# Mutations in a minibinder against a DUF7226 domain-containing protein from Prevotellaceae

A pair of adjacent cysteines marks the target site, in a loop that follows directly on a tyrosine-methionine helix end. The target is a DUF7226 domain-containing protein from Prevotellaceae, and the binder is a 94-residue helical minibinder. All structures here, and the direction of every change in binding, are computed predictions that no experiment has tested.

Target sequence: MNKILIQANNLDTVIDVFKYIYMHPCCKRQEVADYCGFSLRQVAYYTNACKYLDLLHDDWTPTELAIDIFENNMAEVKERIYKRIIEDDMIGQVYRYMTDNPDDSPYEMAKSLTMRYFPGLSDAVYCRRSSNIVKWCKKIIQYNNLK

Starting binder sequence: SAVEKYEKAQAKFAKKVNKALKKDPNRLKKEYKKLYKLAKKAKKKGKKTSPKLREKTMKQAAFVAIQTPDPALQKAGFRYIIAFQRYHNAREAQ

The predicted pose of the binder on its target:
């Protein structure tokens, strides 16, 4: 699969975009933009995140994983997406590093990992995209601590 | 196959819709009837179903599935939509 390094920074919004597209077949990019209150560029960022997580195909139809997530319990969609994120080969390593080393700054490790998995981007891109991954992992850790 | 999954999903969804109509014949009756007509027309046209008819059918199916309090009907509705999409998006030549 030709994955794009995750661009979306807000994990709650990734989940919201996925749910909206799942429930509104044939919706257009502008409908998602209007629903979320952001630009068409942001729609591309968030749908690319859904594709990275194997939730949507390129034509926005749901994958087998997406169907399994929704069919088992719609109330648990967020928790099941979190599980997919933790199981991701790259993002999961950042998650485990942060869990195992809560007092260490994760940013250099996350940046190095994005460079390894997605060579050929600029330093500024690696800084921005790796910080998004750390932000996602922080949200999942915080969620798990409050359960 | 895509066609078999589509036909199976349609049959299951129709069964759940009919069961829901029997339990509460006034709830969503108009929307169920509209869905039935669209789905019947799309099935009759098969691969020749126009993009407009495909969109109308899937949107109506989603509307019905979202509005129901019955989880089994909702599940059958989204399974129908997905099978419908895959059938119409499948390549005809390999």

The cysteines are C26 and C27 of the target. Around them lie P25, the nonpolar side chains Y22, M23, I67 and F70, and the acids D59, E64 and E71. The binder meets this surface with helices 3 and 4. In the starting model, helix 3 places E55 and M58 against C26, A62 against P25 and I66 against M23. Helix 4 places F78 on Y22 and M23, I81 on P25, and I82 on P62 and I67. It also pairs R79 with E71 and R86 with E64, and hydrogen-bonds N89 to D59. Each design below is compared with the running best, which at first is this starting binder.

## R86->L

Binding of this binder to the target, given R86->L, is predicted to drop sharply. In the running best, R86 on helix 4 forms a salt bridge with the target's E64. The leucine variant gives no reliable placement, so its new contacts cannot be read. A likely reason is that leucine sets a nonpolar side chain beside an acid. The running best keeps R86.

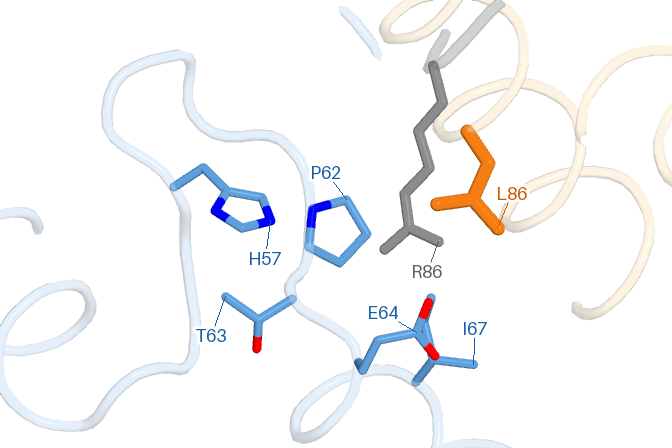
Close-up of R86->L, with the old side chain in gray, the new one in orange and target residues H57, P62, T63, E64 and I67 in blue. Throughout, dashed lines are the polar contacts of just the one model drawn; only those that persist from model to model count as bonds in the text.

## I81->G

Consider I81->G, which is predicted to improve binding by a large margin. I81, on helix 4, rests on the target's P25, and the glycine that replaces it makes only slight contact there. Neighboring binder residues gain instead: I82 reaches Y22, F84 reaches C26 and Q85 reaches P25, while E55 loses its contact with C26. Removing a bulky side chain may let these neighbors sit closer to the target. The mutation is carried forward, and G81 is now part of the running best.

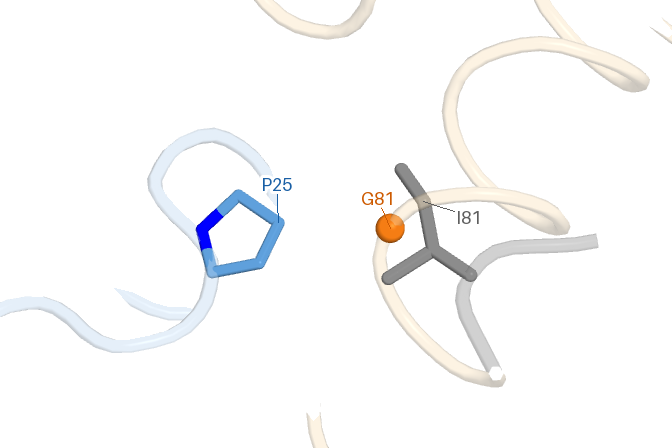
Close-up of I81->G beside target residue P25.

## Q74->R

The predicted affinity of the Q74->R variant, set against the running best, comes out about even. Q74 sits on helix 4 and lies against the target's M74, and arginine holds the same contact. Both side chains are long and polar, which may be why the exchange matters little. The running best keeps Q74.

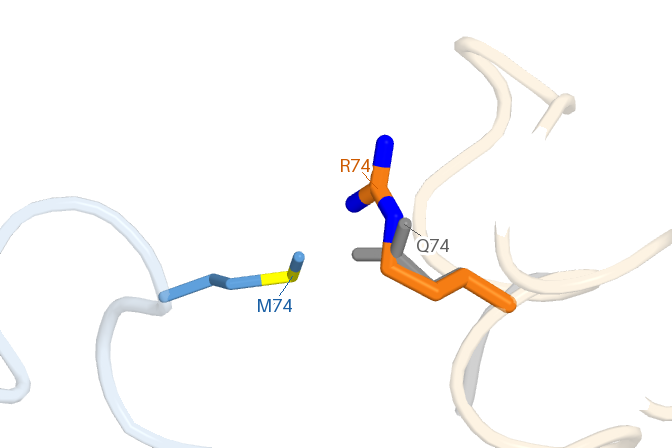
Close-up of Q74->R beside target residue M74.

## G81->F/I82->V/F84->M/N89->Y

Given G81->F/I82->V/F84->M/N89->Y, binding to the target is predicted to drop sharply. All four positions are on helix 4. Before the change, G81 grazes P25, I82 covers Y22, P62 and I67, F84 touches C26, and N89 hydrogen-bonds to D59. The model of the variant is too uncertain to show what replaces these contacts. The set alters nonpolar and polar contacts at once, so the loss cannot be assigned to any one mutation. None is kept.

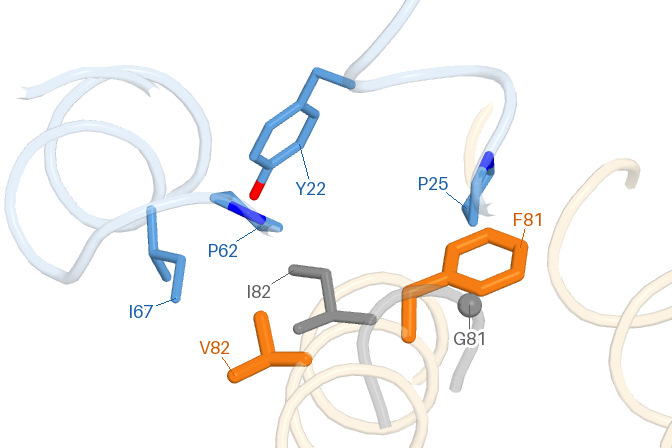
Close-up of I82->V and G81->F, with target residues Y22, P25, P62 and I67.

## N89->Y

Consider N89->Y alone, which is predicted to worsen binding by a large margin. N89, near the end of helix 4, hydrogen-bonds to the target's D59, including its backbone. The modelled tyrosine still lies against D59 and adds T61, but makes neither hydrogen bond. Contacts from M58 and H88 to C26, and from R86 to T61, also disappear. The lost hydrogen bonding to D59 is the likeliest reason. The running best keeps N89.

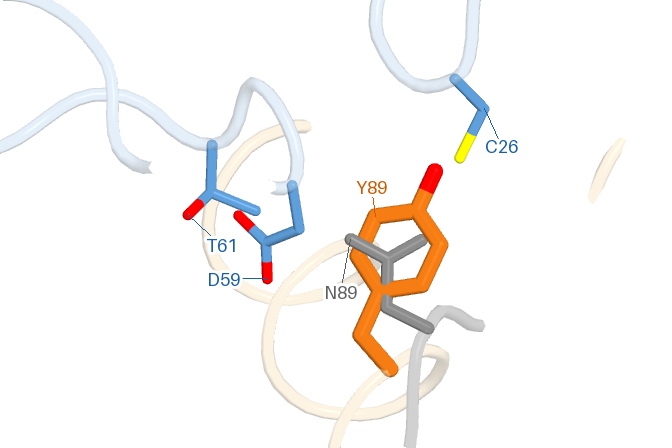
Close-up of N89->Y, with target residues C26, D59 and T61.

## F78->M

The predicted affinity of the F78->M variant falls far behind the running best. F78, on helix 4, sits among Y22, M23 and F70 of the target, a nonpolar patch. With methionine, the prediction settles on no dependable arrangement. Methionine is nonpolar too, so the known contacts do not explain the size of this loss. F78 stays.

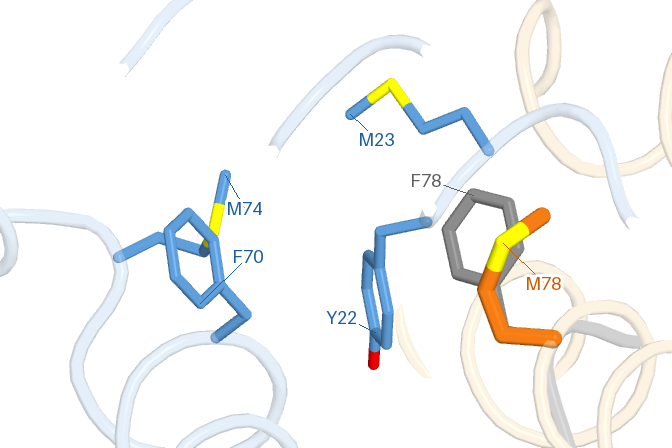
Close-up of F78->M, with target residues Y22, M23, F70 and M74.

## F78->W/R79->D/Q85->W/R86->N

Binding given F78->W/R79->D/Q85->W/R86->N is predicted to drop sharply. In the running best, F78 fills the Y22, M23 and F70 patch, and R79 pairs with E71. Q85 contacts P25, C26 and T61 and hydrogen-bonds to the backbone of C26, while R86 touches T61 and hydrogen-bonds to the backbone of P62. The variant's own pose is not trustworthy. R79->D would set an acid facing the acid E71, a plausible contributor, but the four mutations cannot be separated. All are dropped.

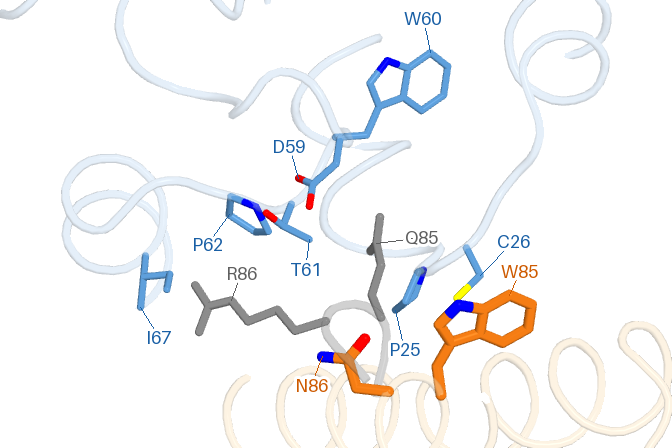
Close-up of Q85->W and R86->N, laid onto the earlier design's pose, with target residues P25, C26, D59, W60, T61, P62 and I67.

## A14->L/K30->P/A62->S/I66->R

Consider A14->L/K30->P/A62->S/I66->R, which is predicted to improve binding. Positions 14 and 30, on helices 1 and 2, have no steady target contact before or after. On helix 3, S62 touches P25 and M23 only lightly, where A62 had rested on P25. R66 keeps the contacts I66 made with M23 and H24 and adds a hydrogen bond to the backbone of M23. K59 gains a hydrogen bond to the backbone of P25, while Q85 loses its bond to that of C26. The added polar contact from R66 may help, though the gain belongs to the set as a whole. All four mutations are carried forward.

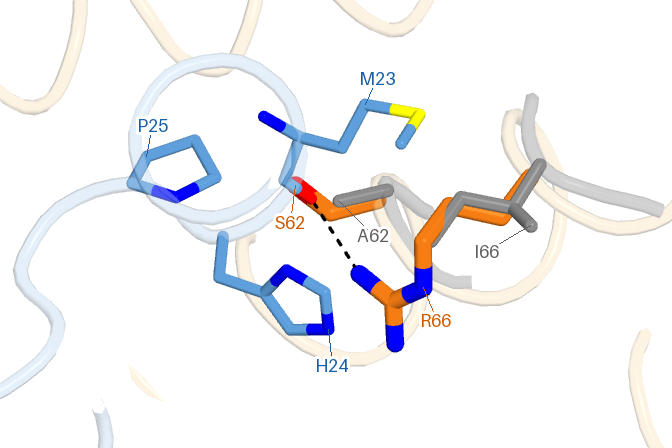
Close-up of I66->R and A62->S, with target residues M23, H24 and P25.

## E55->K

The predicted affinity of the E55->K variant, set against the running best, comes out about even. E55, on helix 3, has only marginal contact with C26, and so does the lysine. With so little contact at stake, even a reversal of charge seems to matter little. The running best keeps E55.

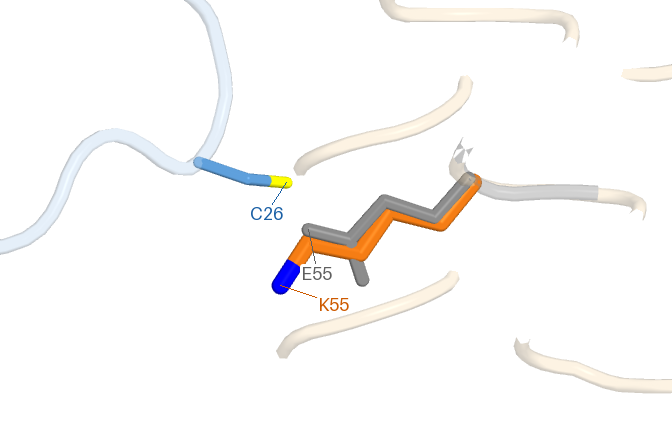
Close-up of E55->K beside target residue C26.

## R86->N

Binding given R86->N is predicted to stay about level. R86 now lies on T61 and pairs with E64; asparagine gives up that salt bridge and only brushes T61. Q85 also loses its contact with P25. Asparagine is uncharged but polar, which may make it more acceptable near E64 than leucine was. The salt bridge therefore does not look essential by itself. R86 is retained.

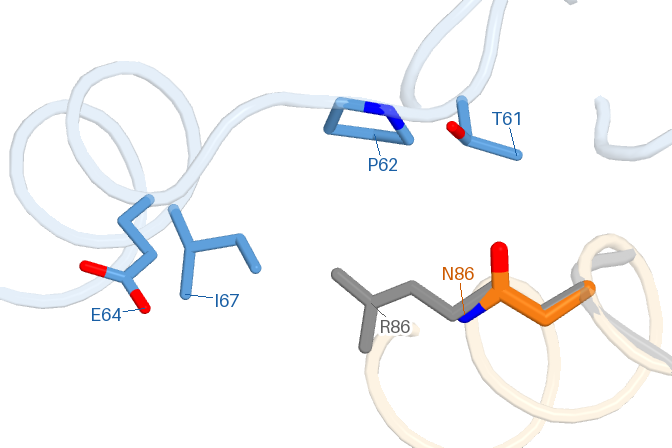
Close-up of R86->N, with target residues T61, P62, E64 and I67.

## Q74->R, on the updated binder

Consider Q74->R again, now with the helix 3 changes in place; it is predicted to leave binding about where it was. The target's M74 is contacted by either side chain, as before. A long polar residue appears sufficient here in both backgrounds. Q74 remains.

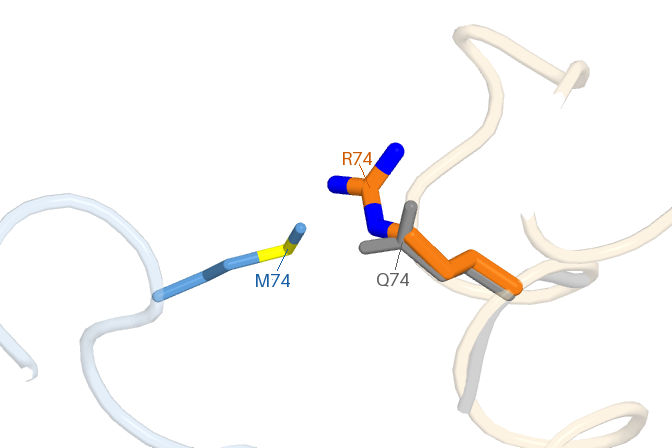
Close-up of Q74->R on the updated binder, beside target residue M74.

## R86->D

The predicted affinity of the R86->D variant falls far behind the running best. Aspartate loses the salt bridge with E64 and keeps only a faint contact with T61. M58 also loses C26, and N89 loses its hydrogen bond to the backbone of D59. Asparagine is similar in size but uncharged and held level, so the likely problem is a negative charge near the target's acids. R86 is retained.

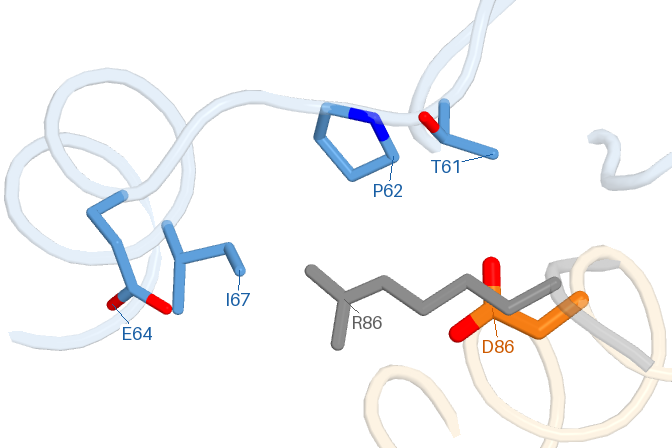
Close-up of R86->D, with target residues T61, P62, E64 and I67.

## H88->R

Given H88->R, binding to the target is predicted to stay about level. H88, late in helix 4, lies against C26, and arginine does the same. Around it, S62 gains contact with P25 and Q85 a hydrogen bond to the backbone of C26, while K59 loses its bond to the backbone of P25. The preserved C26 contact and these offsetting shifts fit an even result. H88 stays.

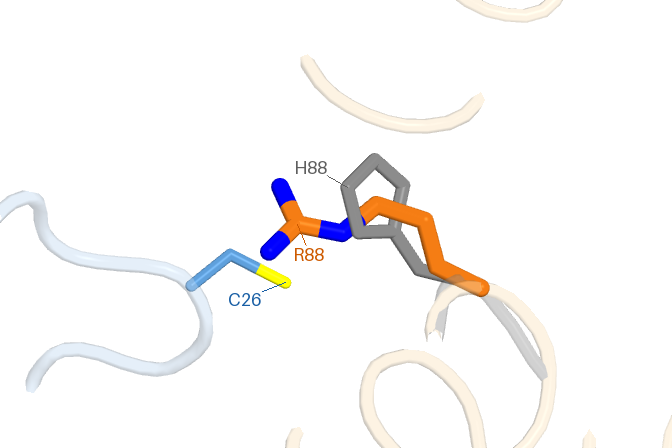
Close-up of H88->R beside target residue C26.

## Q74->M/F78->E/Q85->I/N89->K

Consider Q74->M/F78->E/Q85->I/N89->K, which is predicted to worsen binding by a large margin. The mutations replace the side chains that meet M74, the Y22, M23 and F70 patch, the P25 to T61 loops, and D59. No firm model of the variant emerges. F78->E would bring a charge into a nonpolar patch, which is a reasonable suspect, but the set does not isolate it. None is adopted.

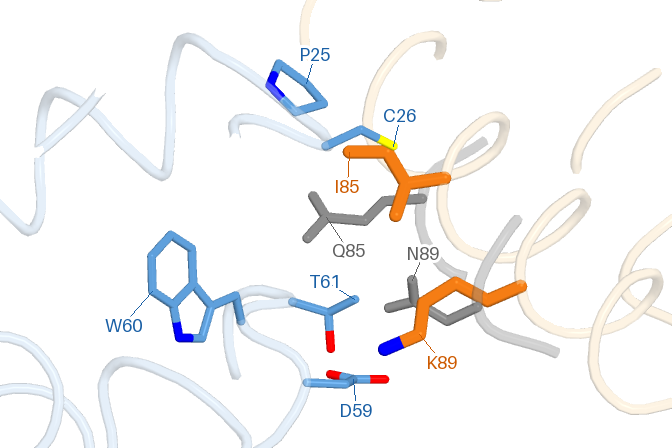
Close-up of Q85->I and N89->K, laid onto the earlier design's pose, with target residues P25, C26, D59, W60 and T61.

## E4->K/Q10->L/R66->E/I82->F

The predicted affinity of the E4->K/Q10->L/R66->E/I82->F variant falls far behind the running best. Positions 4 and 10, on helix 1, have no steady contact with the target. F82 keeps the contacts of I82 with Y22, P62 and I67. E66 still touches M23 but loses H24 and the hydrogen bond to the backbone of M23. Elsewhere, M58 loses C26, K59 its bond to the backbone of P25, and F78 its contact with F70, although Q85 gains hydrogen bonds to the backbones of C26 and D59. The contacts lost at position 66 make R66->E a suspect, not a proven cause. The running best is unchanged.

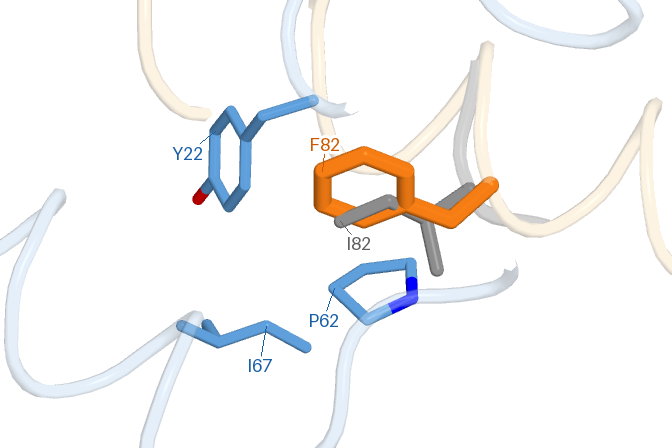
Close-up of I82->F, with target residues Y22, P62 and I67.

## F78->L

Binding given F78->L is predicted to stay about level. Leucine keeps the contacts with Y22 and M23 and loses the one with F70. A nonpolar side chain that still covers Y22 and M23 may be enough. Why methionine fared so much worse, in an earlier background, is not clear from the contacts. F78 stays.

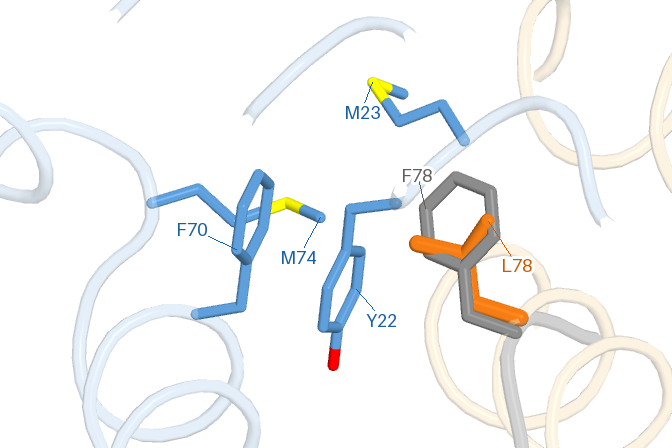
Close-up of F78->L, with target residues Y22, M23, F70 and M74.

## The overall best design

The best design is the starting binder with I81->G and A14->L/K30->P/A62->S/I66->R. It is predicted to bind far better than the start, and its modelled interface is a confident one.

Final binder sequence: SAVEKYEKAQAKFLKKVNKALKKDPNRLKPEYKKLYKLAKKAKKKGKKTSPKLREKTMKQASFVARQTPDPALQKAGFRYGIAFQRYHNAREAQ

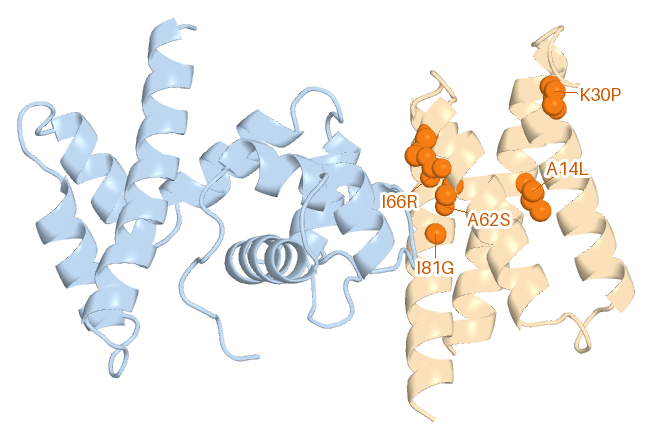
The whole final complex, with the target in pale blue, the binder in pale orange and the side chains that differ from the start as orange spheres.

## What this target wants from a binder

The predictions favor a binder whose helix 4 carries most of the interface, with helix 3 supporting it around P25, C26 and M23. Position 89 calls for a side chain that hydrogen-bonds to D59: asparagine does so, and tyrosine alone is costly. Position 86, near E64, accepts arginine or asparagine; leucine and aspartate are both to be avoided.

Position 78 needs a nonpolar side chain against Y22 and M23. Phenylalanine and leucine serve about equally, but methionine's poor result warns that being nonpolar is not sufficient. Position 82 also faces a nonpolar surface, where isoleucine is the safe choice; valine and phenylalanine appear only in losing sets, so neither is judged alone. At position 81, beside P25, the predictions favor glycine over isoleucine.

Basic residues at 75 and 79 suit E71, although the one acid tried at 79 came with other changes. Arginine at 66 arrived in a winning set and glutamate in a losing one, which favors arginine without proving it. Glutamine at 85 makes several contacts with the loops, and its replacements were likewise never tested alone. Positions 55, 74 and 88 tolerate the single changes tried, so they offer freedom more than affinity.